# A nanobody against UPF0310 protein EB835_08620

The starting design is a nanobody that rests all three of its binding loops, the CDRs, against UPF0310 protein EB835_08620.

Target sequence: MSAWLAVVAADHVRRGRDLGIVQINHGKRAPLARMEPGDVVIYYAPTESRGDKAPLRAFVAFAIVSEGEIWQADEGDFKPYRRQADYASTRDVPLSGVKDDLNLTAQPNWGYQLRRGIVALDAHDLEVLRTAMGA

Starting nanobody: EVQLVESGGGLVQPGGSLRLSCAASGFTSGFFVMSWVRQAPGKGLEWVATISISGSEIDYVDSVKGRFTISRDNAKKSLYLQMNSLRAEDTAVYYCAKGPAPEGRFDSRGQGTLVTVSS

This is the structural model for those sequences.
Amino acid sequence: MSAWLAVVAADHVRRGRDLGIVQINHGKRAPLARMEPGDVVIYYAPTESRGDKAPLRAFVAFAIVSEGEIWQADEGDFKPYRRQADYASTRDVPLSGVKDDLNLTAQPNWGYQLRRGIVALDAHDLEVLRTAMGA
Amino acid sequence: EVQLVESGGGLVQPGGSLRLSCAASGFTSGFFVMSWVRQAPGKGLEWVATISISGSEIDYVDSVKGRFTISRDNAKKSLYLQMNSLRAEDTAVYYCAKGPAPEGRFDSRGQGTLVTVSS
């Protein structure tokens, strides 16, 4: 079991939770192919909506990758890749409330690393976030 | 585990209507994406419709679009399928199932309810 931090605007995370899916990096297959059933995906939302100037900077969802294969959805001109996932009941956690406890944010360039859209989490950071989010 | 119980099946003439219900229990702390699937005599499972947790996103197999309506009532932990303009080819055992479609992995489904469309 591996843990992942996915960087997605909160409104897109809520849609993914509503659909029971993980979809990241604008529907790319490659990041989903790194995942296995049982992996944890924690969503970090820098903003409420894509393109917003006002920050949110919160951890907003905790998903567990389900059994099953990656599939490609058909939304007309957009054909995103998806995995099925179950979402835990959680509370939103501002970054400021956990920043000092995370190994991720102790790294000097951590904010720049989040531009990749997905980052591996170590076991320590997973447990910090799981506890804070009430997962 | 989630337990799913379908009801509302029966015998109906072509062009008729039926409303299927699915009751979910099993002390889940949340809600799930739900689907209807069906199995015609001697055939495999066919996905019919899926509804998101909030009910805001819905999808159907092409053969039932415009005739069937999926809905849910989360307060009652219930899922519904309104079937109008029924055809002989709609004859099947209908199941409610946990999970998004059309992947076809419907491991968590009920016992089913039989719908027979015949003159």

Numbering is sequential along each chain and follows no antibody scheme. In CDR2, Ser52, Ser54, Ser56 and the backbone of Ile53 surround target Asp18 with hydrogen bonds. On the same target helix, Arg15 forms a salt bridge with binder Glu57, and Leu19 meets Val33 of CDR1. In CDR3, Lys98 pairs with target Asp86, Pro100 lies against target Trp71 and Gln84, and Arg105 touches target Gly68.

The structures and binding effects here, however plausible, are computed rather than measured. Each trial mutates the parent sequence, the best binder so far.

## Trial 1

Problem: Ser54 hydrogen-bonds to target Asp18, and Arg105 touches target Gly68. Would Ser54Asp/Arg105Pro hurt the binder's grip?

Solution: Yes, predicted binding is far weaker, and the variant has no reliable placement. Aspartate probably repels Asp18, while proline may distort CDR3.

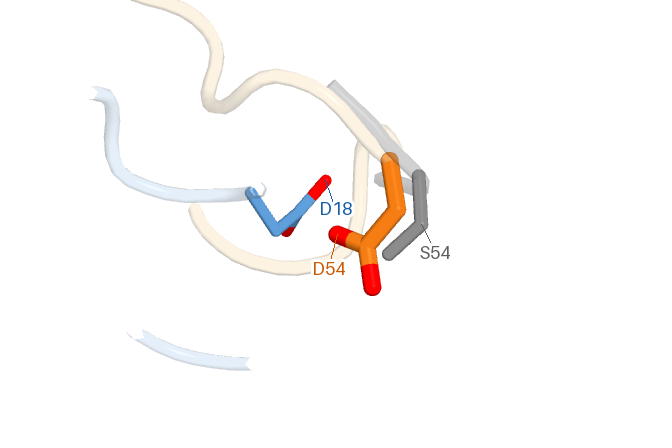
Ser54Asp beside target Asp18, with the old side chain gray, the new one orange and the target's residues blue. These views use one predicted model apiece and draw its polar contacts as dashes; a bond that most other predictions lack is treated as absent in the text.

## Trial 2

Problem: Ser52 hydrogen-bonds to target Asp18, and Gly99 grazes target Gln84. Does Ser52His/Gly99Gln damage binding?

Solution: It does; predicted binding suffers badly. No convincing complex forms, perhaps because both mutations add bulk where room is scarce.

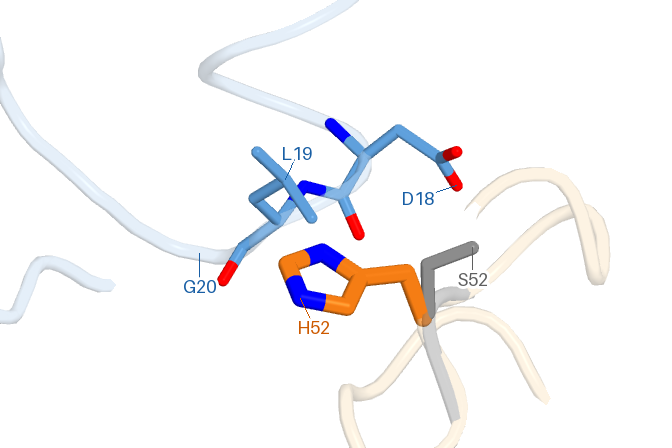
Ser52His, overlaid on the parent's pose, with target Asp18, Leu19 and Gly20.

## Trial 3

Problem: Ser52 bonds to target Asp18, while Glu57 pairs with target Arg15 and touches Leu19. Does Ser52Asn/Glu57Met help or harm?

Solution: It greatly harms predicted binding, leaving the pose uncertain. Methionine cannot keep the salt bridge, and asparagine, though polar, may not reproduce serine's geometry.

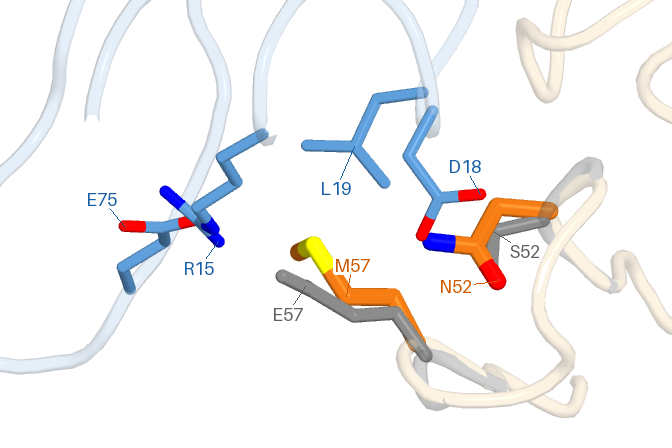
Ser52Asn/Glu57Met, overlaid on the parent's pose, near target Arg15, Asp18 and Leu19.

## Trial 4

Problem: Would Ser54Lys/Arg105His, replacing a hydrogen-bond partner of target Asp18 and a neighbor of target Gly68, loosen the grip?

Solution: Yes, the expected loss is large, and the binder finds no dependable position. A positive charge looks suited to Asp18, but lysine may be too long; the histidine could also contribute.

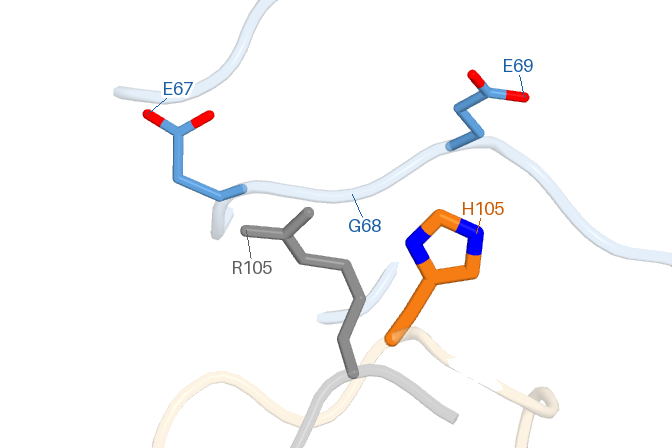
Arg105His beside target Glu67, Gly68 and Glu69.

## Trial 5

Problem: Ser54 bonds to target Asp18, and Glu103 brushes target Trp71. Is Ser54Asn/Glu103Asp damaging?

Solution: It is; computed binding falls sharply, with no trustworthy pose. Both changes look conservative, but suspicion falls on Ser54, whose small hydroxyl has the more specific job.

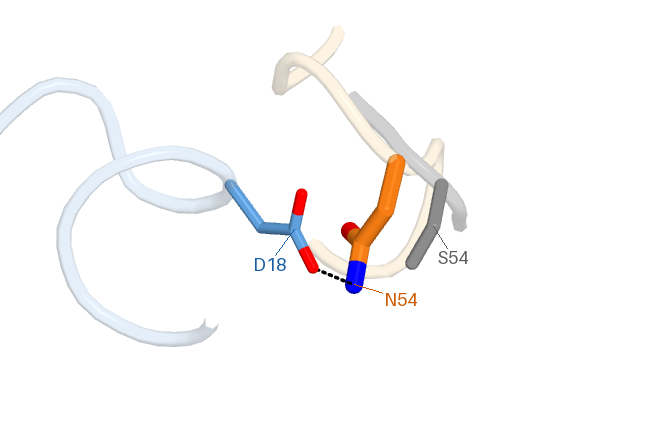
Ser54Asn next to target Asp18.

## Trial 6

Problem: Val33 touches target Leu19, while Ile53 and Ser54 hold target Asp18. Is Val33Ala/Ile53Thr/Ser54Glu helpful or harmful?

Solution: Very harmful, by prediction, and the binder cannot be placed with confidence. Another acid beside Asp18 is a likely cause, though these mutations cannot be judged separately.

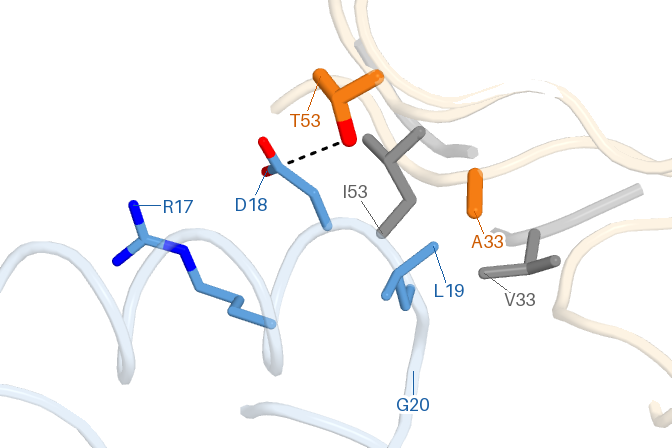
Ile53Thr and Val33Ala along target Arg17 to Gly20.

## Trial 7

Problem: Lys98 forms a salt bridge with target Asp86, and Glu103 skims target Trp71. Would Lys98Arg/Glu103Met weaken the hold?

Solution: No, binding is expected to hold about steady, and the parent sequence stays. Arg98 keeps the bridge, while Met103 makes no lasting contact. Either positive side chain seems able to serve Asp86.

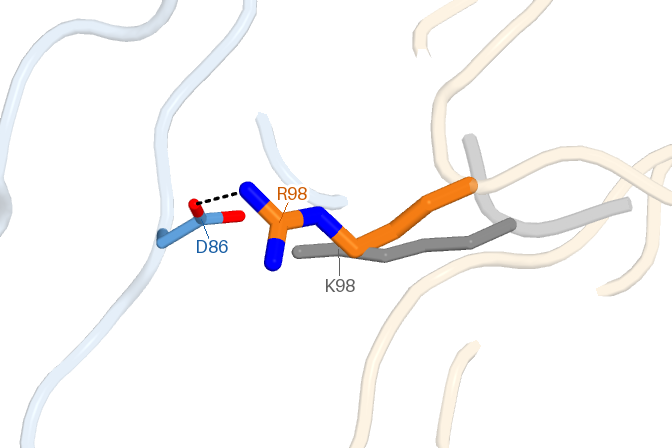
Lys98Arg with target Asp86.

## Trial 8

Problem: Phe32 grazes target Asp86, Ser54 bonds to target Asp18, and Glu57 pairs with target Arg15. Does Phe32Ser/Ser54Gly/Glu57Arg damage binding?

Solution: It does; modelled binding suffers. The pose shifts, with new hydrogen bonds from Ser32 to Asp86 and between the backbones of Phe31 and target Tyr87. However, Ser52 and Gly54 bond only to Asp18's backbone, Val33 leaves target Leu19, and the Arg15 bridge disappears. These losses apparently outweigh the gains.

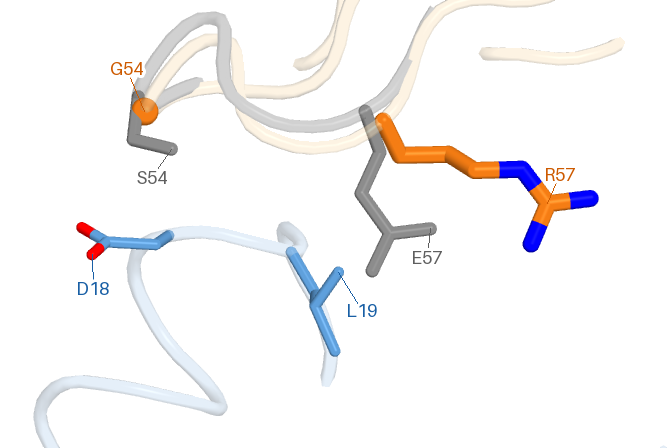
Glu57Arg and Ser54Gly near target Asp18 and Leu19, with the old binder overlaid on the new pose.

## Trial 9

Problem: Ser52 bonds to target Asp18, and Lys98 pairs with target Asp86. Does Ser52Lys/Lys98Tyr help or harm?

Solution: It harms predicted binding severely, and no credible pose emerges. Lysine probably crowds the Asp18 site, and tyrosine lacks the charge to pair with Asp86.

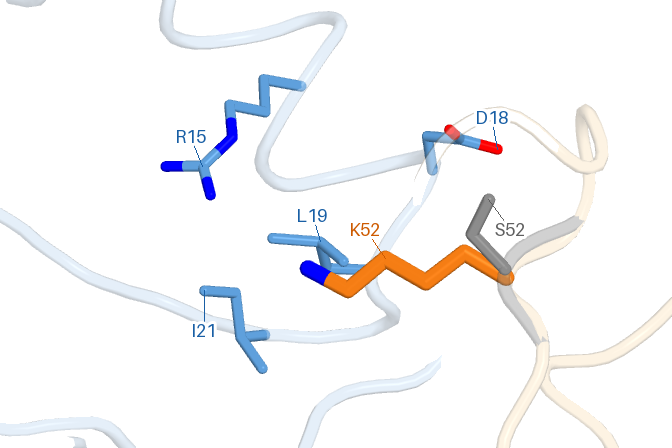
Ser52Lys, overlaid on the parent's pose, among target Arg15, Asp18, Leu19 and Ile21.

## Trial 10

Problem: Ile53 touches target Asp18 and bonds to it through its backbone; Asp107 has no stable target contact. Would Ile53Asn/Asp107Val hurt the grip?

Solution: No, predicted binding improves, and this becomes the parent sequence. Asn53 keeps the same contacts, and Val107 gains none. Elsewhere, Phe31 settles against target Arg17 and Tyr87, bonding to the latter's backbone. The benefit may be indirect, since contacts at the mutated sites do not explain it.

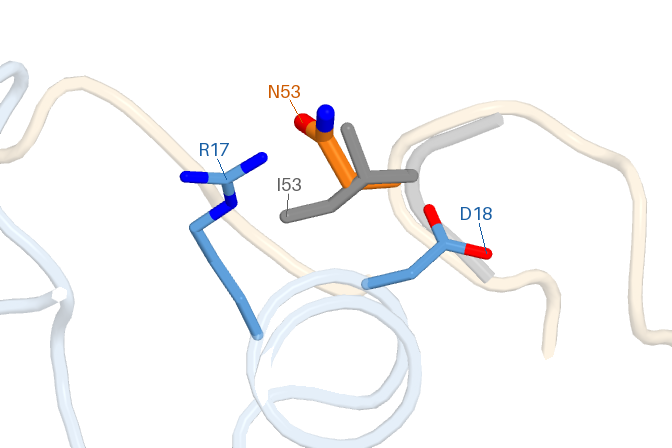
Ile53Asn beside target Arg17 and Asp18.

## Trial 11

Problem: Ser54 holds target Asp18, while Glu57 bridges to target Arg15 and touches Leu19. Does Ser54His/Glu57Trp impair binding?

Solution: It does, heavily, in a prediction that leaves the pose unresolved. The rings probably disrupt CDR2's fit, and tryptophan cannot replace the negative charge.

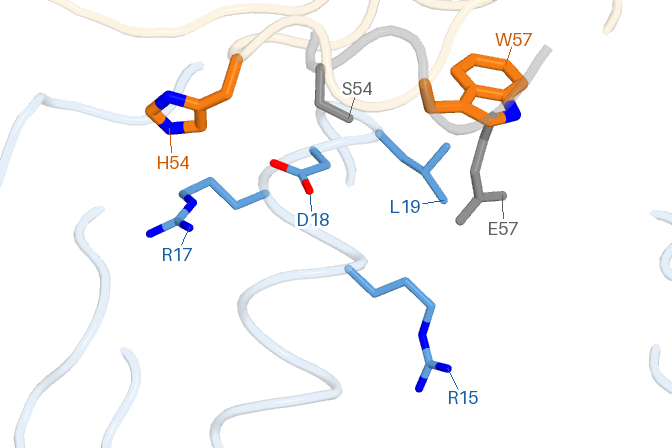
Glu57Trp and Ser54His with target Arg15, Arg17, Asp18 and Leu19.

## Trial 12

Problem: Phe31 lies against target Arg17, Tyr87 and Ala88, and Val33 against target Leu19. Does Phe31Tyr/Val33Ala help or harm?

Solution: It helps predicted binding, and both mutations carry forward. Tyr31 keeps the old contacts and adds target Ser89, Ala33 still meets Leu19, and Lys98's backbone bonds to target Gln84. The longer aromatic may cover more surface, or alanine may allow closer seating. Val33Ala now looks an unlikely culprit in trial 6.

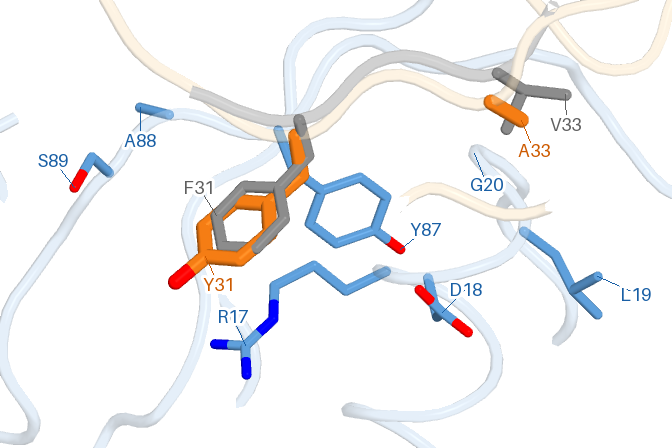
Phe31Tyr/Val33Ala with target Arg17 to Gly20 and Tyr87 to Ser89.

## Trial 13

Problem: Tyr31 covers target Arg17 and Tyr87 to Ser89, Pro102 touches target Trp71, and Glu103 has no consistent partner. Would Tyr31Trp/Pro102Arg/Glu103Asp weaken the grip?

Solution: No, the computed grip improves, giving a new parent sequence. Trp31 keeps Arg17 and Tyr87, though without the backbone bond, and Arg102 retains Trp71. Asp103 touches target Gly68 and bonds to the backbone of target Glu69, despite their like charges. Pro100 gains target Gly20, and Ala101's backbone bonds to target Gln84, although Glu57 nears the acidic target Glu75. Better seating of CDR3 plausibly outweighs the repulsions.

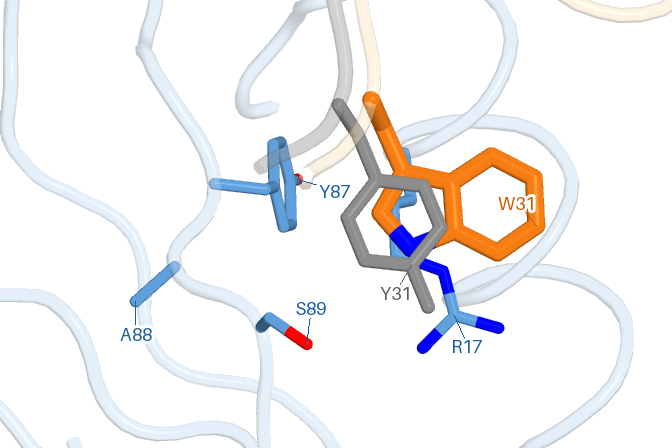
Tyr31Trp with target Arg17, Tyr87, Ala88 and Ser89.

## Trial 14

Problem: Pro100 nestles among target Gly20, Trp71 and Gln84, and Phe106 rests on target Glu67 and Gly68. Does Pro100Met/Phe106Tyr damage binding?

Solution: It does; predicted binding drops steeply. Met100 touches target Leu19 instead, Tyr106 loses steady contact, and Ala101's bond to Gln84 goes, although Asp103 gains Trp71. Proline's rigid ring may shape the loop, and the added hydroxyl at 106 may fit poorly.

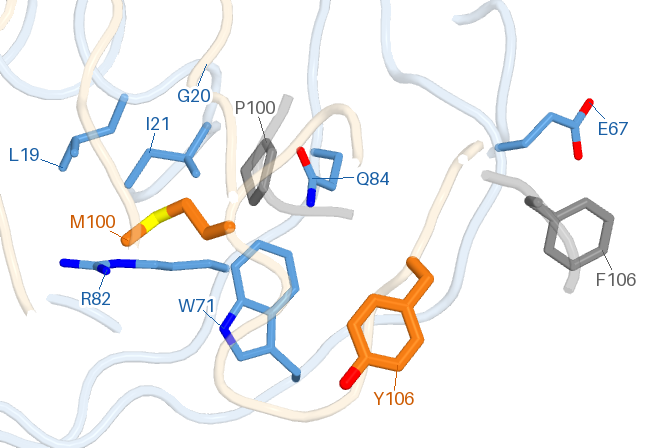
Pro100Met/Phe106Tyr with target Leu19, Gly20, Glu67, Trp71 and Gln84.

## Trial 15

Problem: Trp31 meets target Arg17 and Tyr87, Ala33 target Leu19, and Arg102 target Trp71. Is Trp31Phe/Ala33Val/Arg102Lys a help or a harm?

Solution: A large harm, by prediction. Phe31 regains the backbone bond to Tyr87, Val33 keeps Leu19, and Arg105 reaches Trp71. Yet Lys102 and Pro100 both lose Trp71, and Pro100 also leaves target Gly20, suggesting that these mild-looking changes together unseat CDR3.

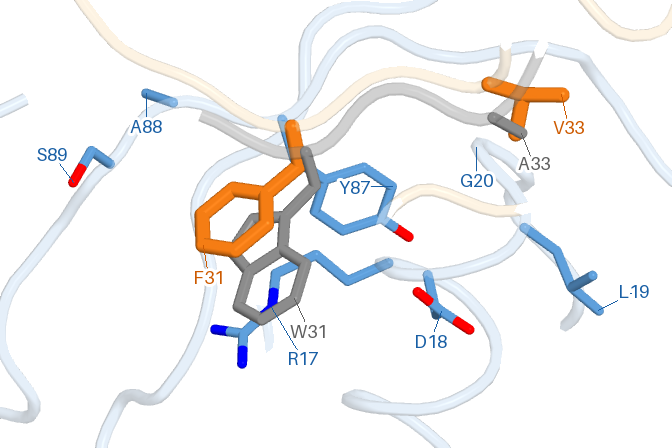
Trp31Phe and Ala33Val with target Arg17, Leu19, Tyr87 and Ala88.

## Trial 16

Problem: Gly30 brushes target Tyr87 and Ser89, Ala33 touches target Leu19, and Ala101's backbone bonds to target Gln84. Would Gly30Met/Ala33Lys/Ala101Arg hurt the grip?

Solution: Yes, binding is expected to be far weaker, and no reliable complex appears. Long side chains probably overfill spaces suited to small ones.

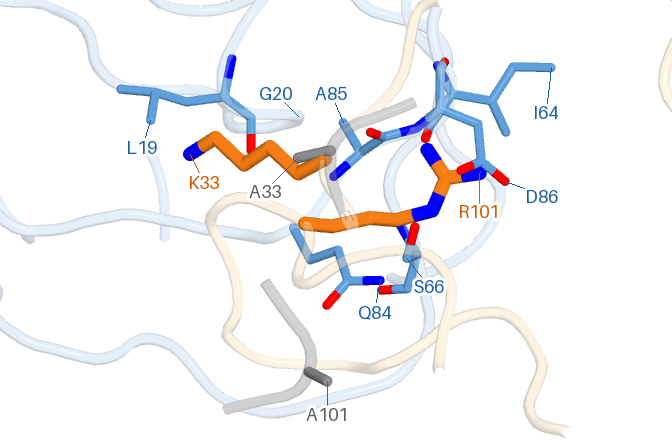
Ala101Arg and Ala33Lys, overlaid on the parent's pose, near target Leu19, Gly20 and Gln84.

## Trial 17

Problem: Gly99 grazes target Gln84, while Asp103 engages target Gly68 and the Glu69 backbone. Does Gly99Asp/Asp103Glu damage binding?

Solution: It does; modelled binding suffers greatly. Asp99 gains a hydrogen bond to Gln84, but Glu103 only skims target Trp71, Pro100 loses target Gly20, and Ser52 loses target Leu19. The longer acid may miss the backbone bond, and replacing glycine may strain the loop.

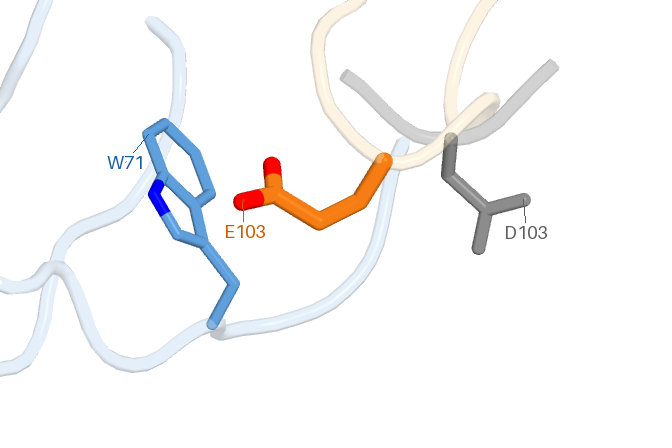
Asp103Glu near target Trp71, with the old binder overlaid on the new pose.

## What this target wants

The best design comes from trial 13 and carries Phe31Trp/Val33Ala/Ile53Asn/Pro102Arg/Glu103Asp/Asp107Val. It is predicted to bind far better than the starting design, with a confidently modelled interface.

Final nanobody: EVQLVESGGGLVQPGGSLRLSCAASGFTSGWFAMSWVRQAPGKGLEWVATISNSGSEIDYVDSVKGRFTISRDNAKKSLYLQMNSLRAEDTAVYYCAKGPARDGRFVSRGQGTLVTVSS

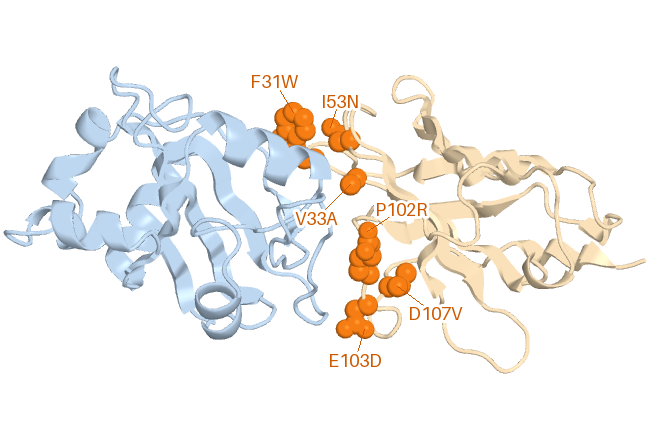
The final complex, with the target pale blue, the binder pale orange and side chains that differ from the start as orange spheres.

The predictions favor small hydroxyl side chains around target Asp18: binder Ser52, Ser54 and Ser56. Every variant replacing Ser52 or Ser54 fares worse, though always alongside other mutations, and Ser56 is untested. They also favor an acid at binder position 57 for target Arg15, and lysine or arginine at 98 for target Asp86.

Around these anchors, the preferred combination has an aromatic at 31 against target Arg17 and Tyr87, and a small residue at 33 against target Leu19. In CDR3, it places Pro100 and Arg102 on target Trp71, with Asp103, Arg105 and Phe106 along target Glu67 to Glu69, where Arg105 forms a salt bridge with Glu69. Asn53 and Val107 are supported only as a pair.

The predictions argue against bulk or charge at 52 and 54, giving up the bridges to Arg15 and Asp86, and crowding or reshaping CDR3 at positions 99 to 101.